# Tuning a minibinder against a Panacagrimonas acyl-CoA thioester hydrolase

A phenylalanine at the end of an exposed β-strand marks this site on the target, an acyl-CoA thioester hydrolase from Panacagrimonas. The starting design, a 63-residue minibinder, pairs its second strand with that edge and lays its first helix against a neighbouring target helix.

Target: MTAPPCREEFRYFCRLDTRWGDVDSMGHINNAKFITYDEQARTDYIEERQTAAGLTGPNFILARICCDFLQQLRHPSQIDYGMRITRIGRSSMETQGAIFVGDRCHSRTQGVVVWFDYKTQKTMPIPESVRRSVVDFEIVKPAE

Starting binder: GKEVVERTVWLTQRELEKYLERLIEAAVRRNPGELLRYRVDIDILASDGDEVLFRVRIEFEFA

This is the structural model for those sequences.
Amino acid sequence: MTAPPCREEFRYFCRLDTRWGDVDSMGHINNAKFITYDEQARTDYIEERQTAAGLTGPNFILARICCDFLQQLRHPSQIDYGMRITRIGRSSMETQGAIFVGDRCHSRTQGVVVWFDYKTQKTMPIPESVRRSVVDFEIVKPAE
Amino acid sequence: GKEVVERTVWLTQRELEKYLERLIEAAVRRNPGELLRYRVDIDILASDGDEVLFRVRIEFEFA
Repeated sequence: MTAPPCREEFRYFCRLDTRWGDVDSMGHINNAKFITYDEQARTDYIEERQTAAGLTGPNFILARICCDFLQQLRHPSQIDYGMRITRIGRSSMETQGAIFVGDRCHSRTQGVVVWFDYKTQKTMPIPESVRRSVVDFEIVKPAE
Repeated sequence: GKEVVERTVWLTQRELEKYLERLIEAAVRRNPGELLRYRVDIDILASDGDEVLFRVRIEFEFA
């Protein structure tokens, strides 16, 4: 049983404006576009944490994403896309994303990213400095 | 209703999420009900230069 995410659980937000090209014939944002919104927030979040840790990337790949659509999102909207890490393993992180318009949560995602060396195409351990950067950043501390 | 789509495809890393978007758009177009959730699982099967052989499985649940 899962309650909708609360805005207060998130420190990181990416502001996104909806676009007419994202709208279906009913005036709602096409649900397929939400994977792209999540990708933007996820990538920016991780790049910021890596930069804070003195590293550069990319160093991860998406392994799983689940999206629940809680309310329809209409254009035009200014959305705040919250992104946080809920668990940090040896080579993986579990993510939670959420679309907010004001305090209303319109969708949520749960994802898994795996630290990954693009040149060798192999998983790699999360650098300790990145782990510390994420843990220090998050309001609700990720499970380790 | 439920639908499952599975594809095995050579893509670059940059192409992956746009490809997923296309699969989801197609599923939404095929189904009259409202999309309630989806779950994507991605496996890496092989690589050759900048291309990766992905196995993508998407489970959809429609109203």

All structures and effects described here come from computation, not from experiment. Each round alters the parent sequence, meaning the best binder so far, and is judged against it.

## Round 1: Tyr38 to Thr

Changing Tyr38 to Thr in the binder's second strand weakens predicted binding. The tyrosine rests against target Cys67 and Phe69 and shares a backbone hydrogen bond with Cys67. With threonine, the binder sits differently and that backbone bond goes to Phe69. A large ring here probably helps hold the strands in register.

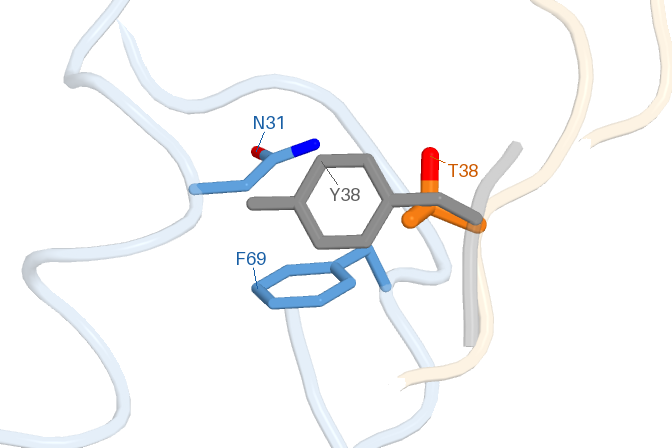
Tyr38 to Thr near target Asn31 and Phe69, with the old binder overlaid on the new pose, the old side chain gray, the new one orange and target residues blue. Each close-up shows one of several predicted models, with close polar atoms joined by dashes; the description keeps to bonds found in a majority of the models.

## Round 2: Arg37 to Ile and Ser47 to Lys

Together, these second-strand substitutions make a poorer predicted binder. Position 37 trades its salt bridge with target Asp68 for contact with Met1, position 47 leaves target Gln121 and only grazes Ile61, and the binder shifts. The lost salt bridge is a plausible cause, though the two effects cannot be separated.

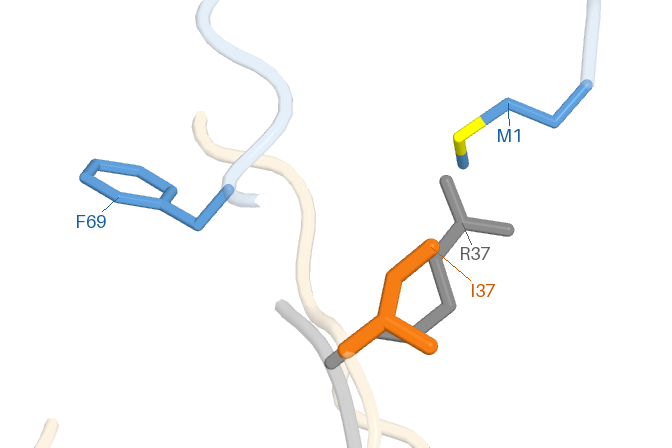
Arg37 to Ile with target Met1 and Phe69, the old binder superimposed on the new pose.

## Round 3: Glu21 to Phe

Predicted affinity holds steady when Glu21 in the binder's helix becomes Phe. The ring keeps contact with target Ala32 and Lys33 but gives up the salt bridge to Lys33 and a hydrogen bond to Thr36. Nonpolar packing may offset those losses. A tie leaves the parent sequence unchanged.

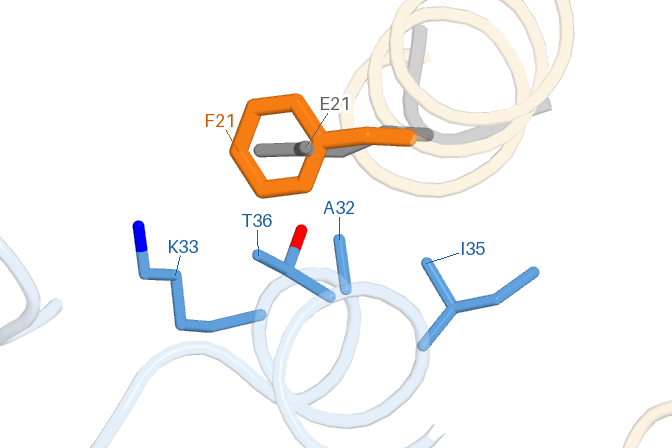
Glu21 to Phe beside target Ala32, Lys33, Ile35 and Thr36.

## Round 4: Val52 to Tyr

In the binder's third strand, Val52 to Tyr leaves the modelled interaction about the same. Valine has no consistent partner, whereas tyrosine reaches target Tyr118. An added contact evidently need not bring an advantage.

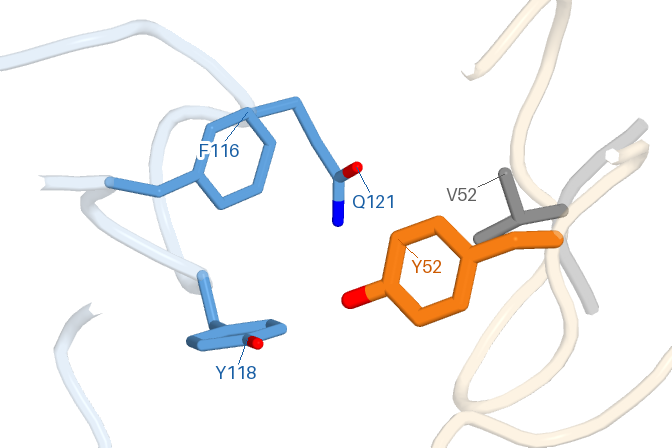
Val52 to Tyr near target Phe116, Tyr118 and Gln121.

## Round 5: Glu25 to Tyr and Val52 to Leu

The modelled interaction gets stronger with this pair, and both enter the parent sequence. On the helix, Glu25 lies against target Ala32, while its replacement meets Asn30. Leu52 brushes target Gln121, and binder Leu35 gains contact with target Asn31. A closer fit at both ends of the interface may be responsible, but neither substitution can be credited alone.

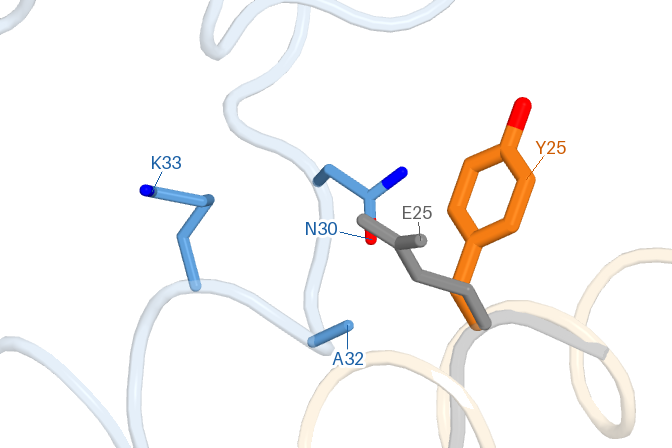
Glu25 to Tyr with target Asn30, Ala32 and Lys33.

## Round 6: Leu36 to Tyr and Arg37 to Val

Predicted affinity decreases after this double substitution at the start of the second strand. Position 36 loses its backbone hydrogen bond with target Phe69. Position 37 loses its salt bridge to target Asp68 and meets Asn31 and Phe69 in a rearranged complex. As in round 2, removing Arg37 accompanies a shift, suggesting that it helps locate the strand, although again it does not change alone.

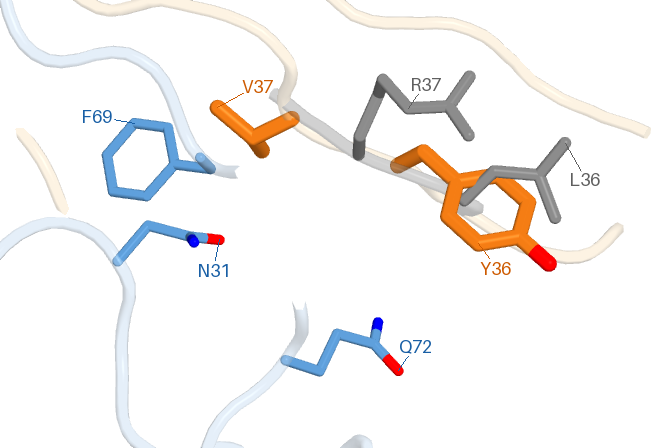
Leu36 to Tyr and Arg37 to Val near target Asn31, Phe69 and Gln72, the old binder overlaid on the new pose.

## Round 7: Arg39 to Gly

Replacing second-strand Arg39 with Gly makes little difference to predicted binding. Arginine touches target Cys66 but lies near the like charge of Arg64; glycine only skims Ile65 and Cys66. Lost packing and relieved repulsion may cancel.

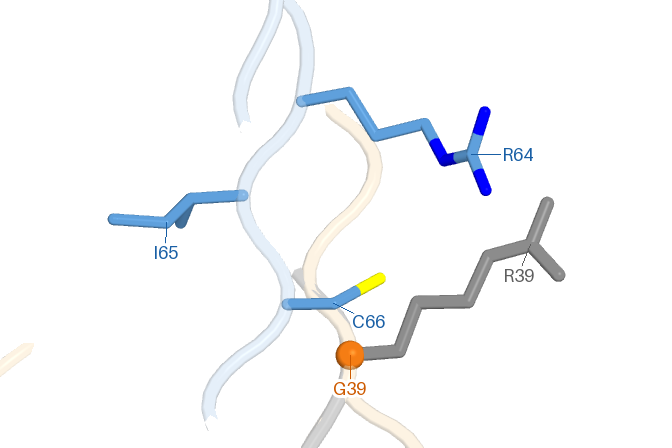
Arg39 to Gly opposite target Arg64, Ile65 and Cys66.

## Round 8: Tyr38 to Phe

Tyr38 to Phe gives a better predicted binder and is carried forward. The residue retains its backbone bond to target Cys67 and its packing with Cys67 and Phe69, and now touches Ile35 too. Elsewhere, binder Gln13 loses packing against target Tyr118. Read alongside round 1, this suggests a nonpolar recess that suits an aromatic ring, preferably without a hydroxyl.

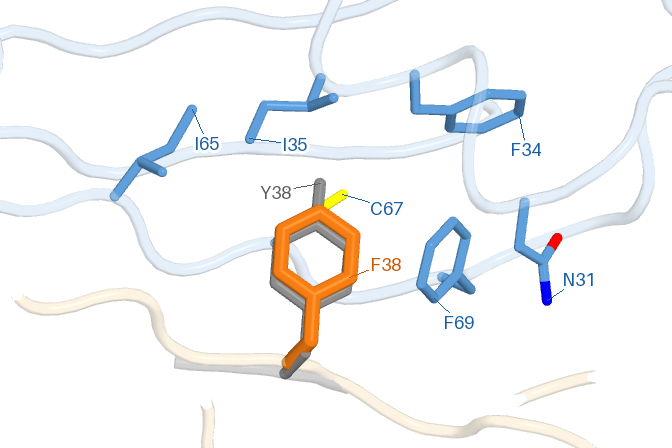
Tyr38 to Phe among target Asn31, Phe34, Ile35, Ile65, Cys67 and Phe69.

## Round 9: Asp41 to Tyr

Midway along the second strand, Asp41 to Tyr is level with the parent sequence by the score. A salt bridge with target Arg64 gives way to packing against the same residue, perhaps an even exchange. Binder Arg37 also gains contact with target Cys66, and binder Arg39 no longer crowds the charge of Arg64.

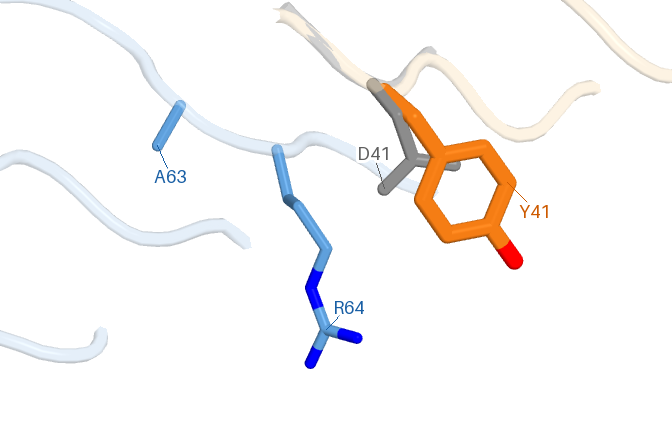
Asp41 to Tyr beside target Ala63 and Arg64.

## Round 10: Glu17 to Pro

The modelled interaction gets weaker when binder Glu17 becomes Pro. Both residues touch target Glu39, and proline even removes a close pairing of negative charges, so the contacts do not explain the loss. Proline lacks a backbone amide hydrogen and probably disturbs the binder's helix.

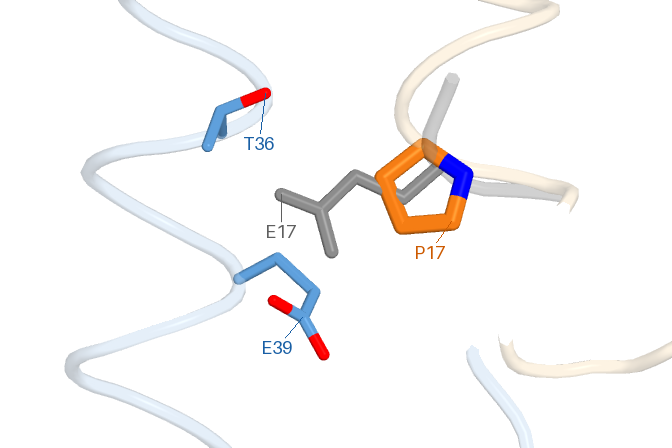
Glu17 to Pro near target Thr36 and Glu39.

## Round 11: Ile44 to Leu

Ile44 to Leu, in the second strand, leaves predicted affinity essentially unchanged. Either isomer sits against target Ile61 and Phe116, so this hydrophobic patch seems to accept both shapes. New contacts from binder Gln13 to target Tyr118 and from the binder's Gly49 backbone to target Gln121 bring no clear benefit.

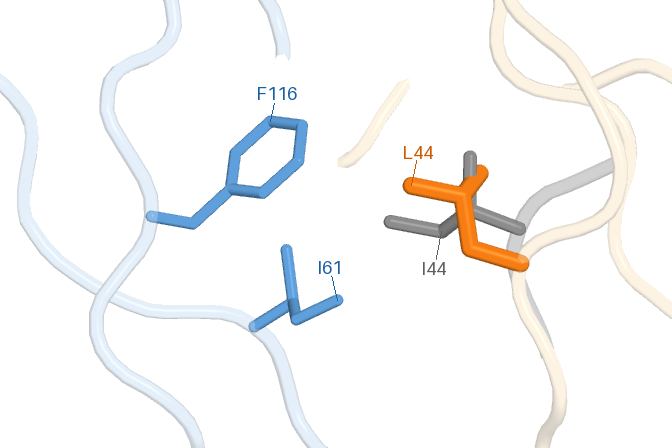
Ile44 to Leu with target Ile61 and Phe116.

## Round 12: Gln13 to Ala

Predicted affinity increases with Gln13 to Ala in the helix, and the parent sequence adopts it. Going into this round, glutamine touches target Ile61 and hydrogen-bonds to Tyr118 and the Phe60 backbone. Alanine simply rests against Tyr118.

Binder Leu16, Glu17 and Glu21 gain contacts with target Ile61, Leu62 and Ile35, respectively, while binder Phe38 loses Ile35 and Ser47 loosens from target Gln121. The smaller side chain may let the helix settle closer, outweighing the lost hydrogen bonds.

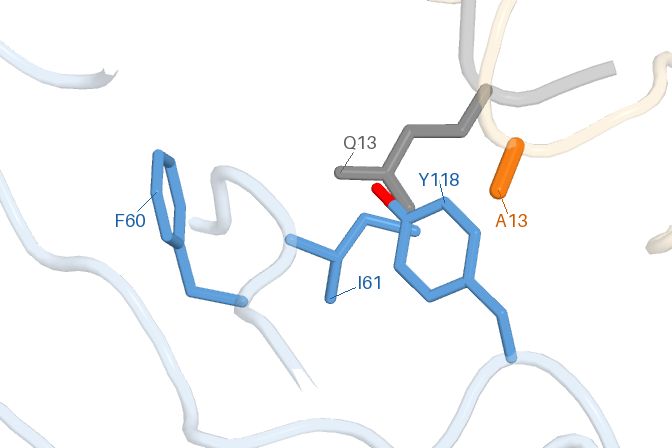
Gln13 to Ala near target Phe60, Ile61 and Tyr118.

## Round 13: Leu16 to Phe

The helix substitution Leu16 to Phe is inferior by the score. Leucine leans on target Ile61, but phenylalanine finds no lasting partner. Binder Glu17 and Glu21 lose their new contacts and Gly49 its bond to target Gln121, although Phe38 and Ser47 recover their packing. The ring is probably too bulky for the closely seated helix.

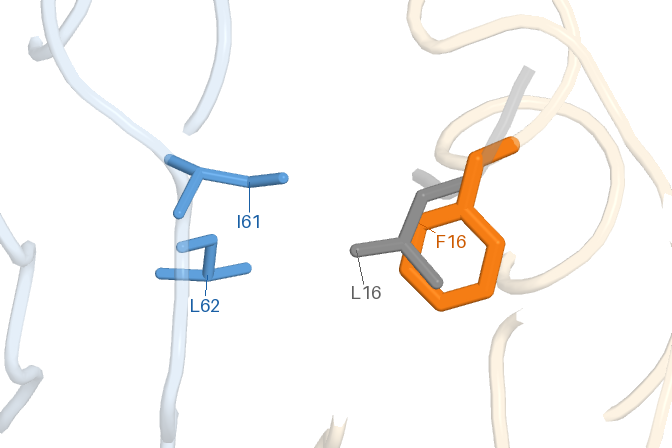
Leu16 to Phe beside target Ile61 and Leu62.

## Round 14: Ser47 to Arg

Predicted binding is much the same with Ser47 to Arg at the end of the second strand. Serine hardly reaches target Gln121; arginine lies against both Gln121 and the like-charged Lys122. Binder Gly49, Glu51 and Leu52 lose their contacts with Gln121, which may cancel any gain.

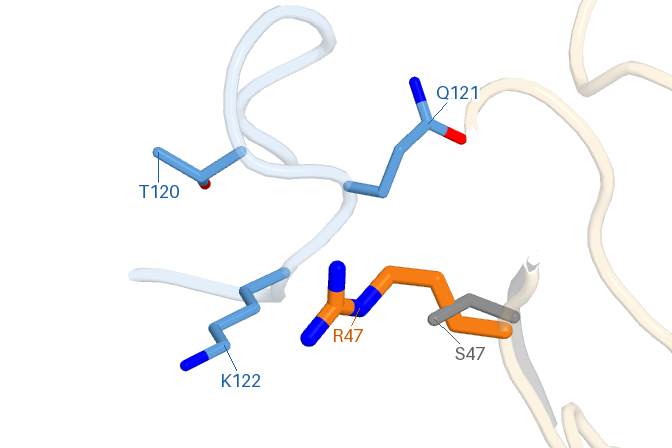
Ser47 to Arg with target Thr120, Gln121 and Lys122.

## Round 15: Glu51 to Lys

Reversing a third-strand charge with Glu51 to Lys has no clear effect on the modelled interaction. A hydrogen bond from this residue's backbone to target Gln121 fades to a light touch. Neither that bond nor the charge appears important.

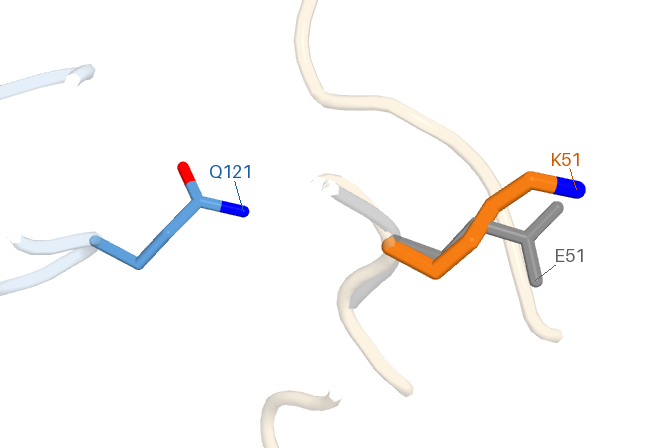
Glu51 to Lys near target Gln121.

## Round 16: Arg39 to Glu and Ser47 to Arg

This second-strand pair yields a comparable predicted binder and is not retained. Glu39 keeps the contact with target Cys66 and adds a salt bridge to Arg64, while binder Arg47 again meets target Gln121 and Lys122. Binder Ile44 loses target Ile61, and the Gly49 and Glu51 backbone bonds to Gln121 disappear. Since Ser47 to Arg alone is neutral, the new salt bridge seems to add little.

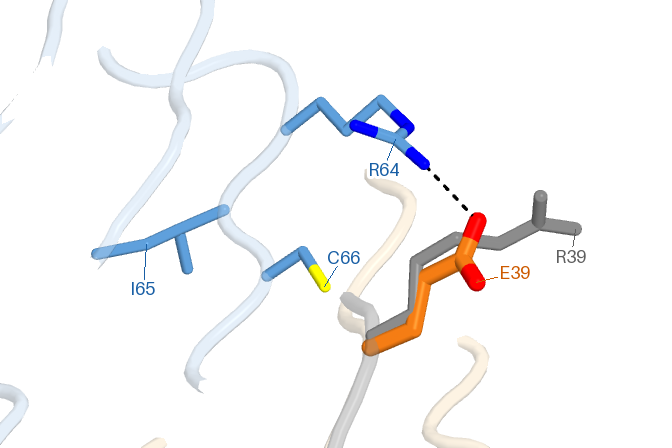
Arg39 to Glu opposite target Arg64, Ile65 and Cys66.

## Round 17: Leu35 to Arg

Predicted binding is weaker with Leu35 to Arg, in the loop before the binder's second strand. Leucine nestles against target Asn31 and Phe69, whereas arginine hydrogen-bonds to the Phe69 backbone. Binder Leu36 picks up Asn31, and Glu51 loses its bond to target Gln121. The new polar bond apparently cannot replace nonpolar cover on Phe69.

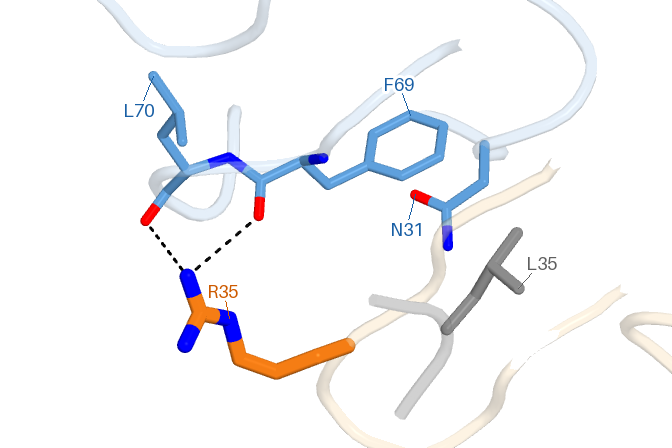
Leu35 to Arg beside target Asn31, Phe69 and Leu70.

## The resulting design

The best design comes from round 12 and is a far better predicted binder than the start, with a confidently modelled interface. It carries Gln13 to Ala, Glu25 to Tyr, Tyr38 to Phe and Val52 to Leu.

Final binder: GKEVVERTVWLTARELEKYLERLIYAAVRRNPGELLRFRVDIDILASDGDELLFRVRIEFEFA

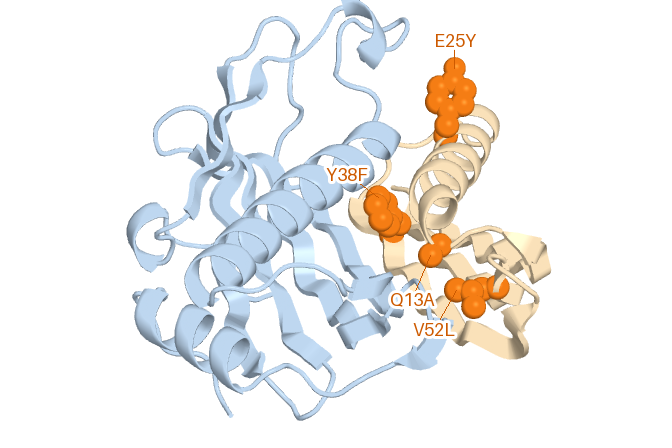
The whole final complex, with the target pale blue, the binder pale orange and side chains that differ from the start as orange spheres.

## What this target wants from a binder

The predictions favor a paired strand, with binder positions 36, 38, 40 and 42 bonded through the backbone to target Phe69, Cys67, Ile65 and Ala63. Around Phe69 they prefer nonpolar binder side chains, leucine at 35 and phenylalanine at 38, and probably an arginine at 37 facing target Asp68.

On the binder's helix, they favor a small residue at 13, leucine at 16 against target Ile61, and an unbroken turn at 17. Binder Leu20 and Ile24 cover target Ile35 but remain untested. Tyrosine at 25 and leucine at 52 are supported as a pair.

Binder positions 21, 39, 41, 44, 47 and 51 tolerate the substitutions tried without predicted gain. The changes to avoid are a small polar residue at 38, a charged one such as arginine at 35, extra bulk at 16, proline at 17 and, less certainly, loss of the positive charge at 37.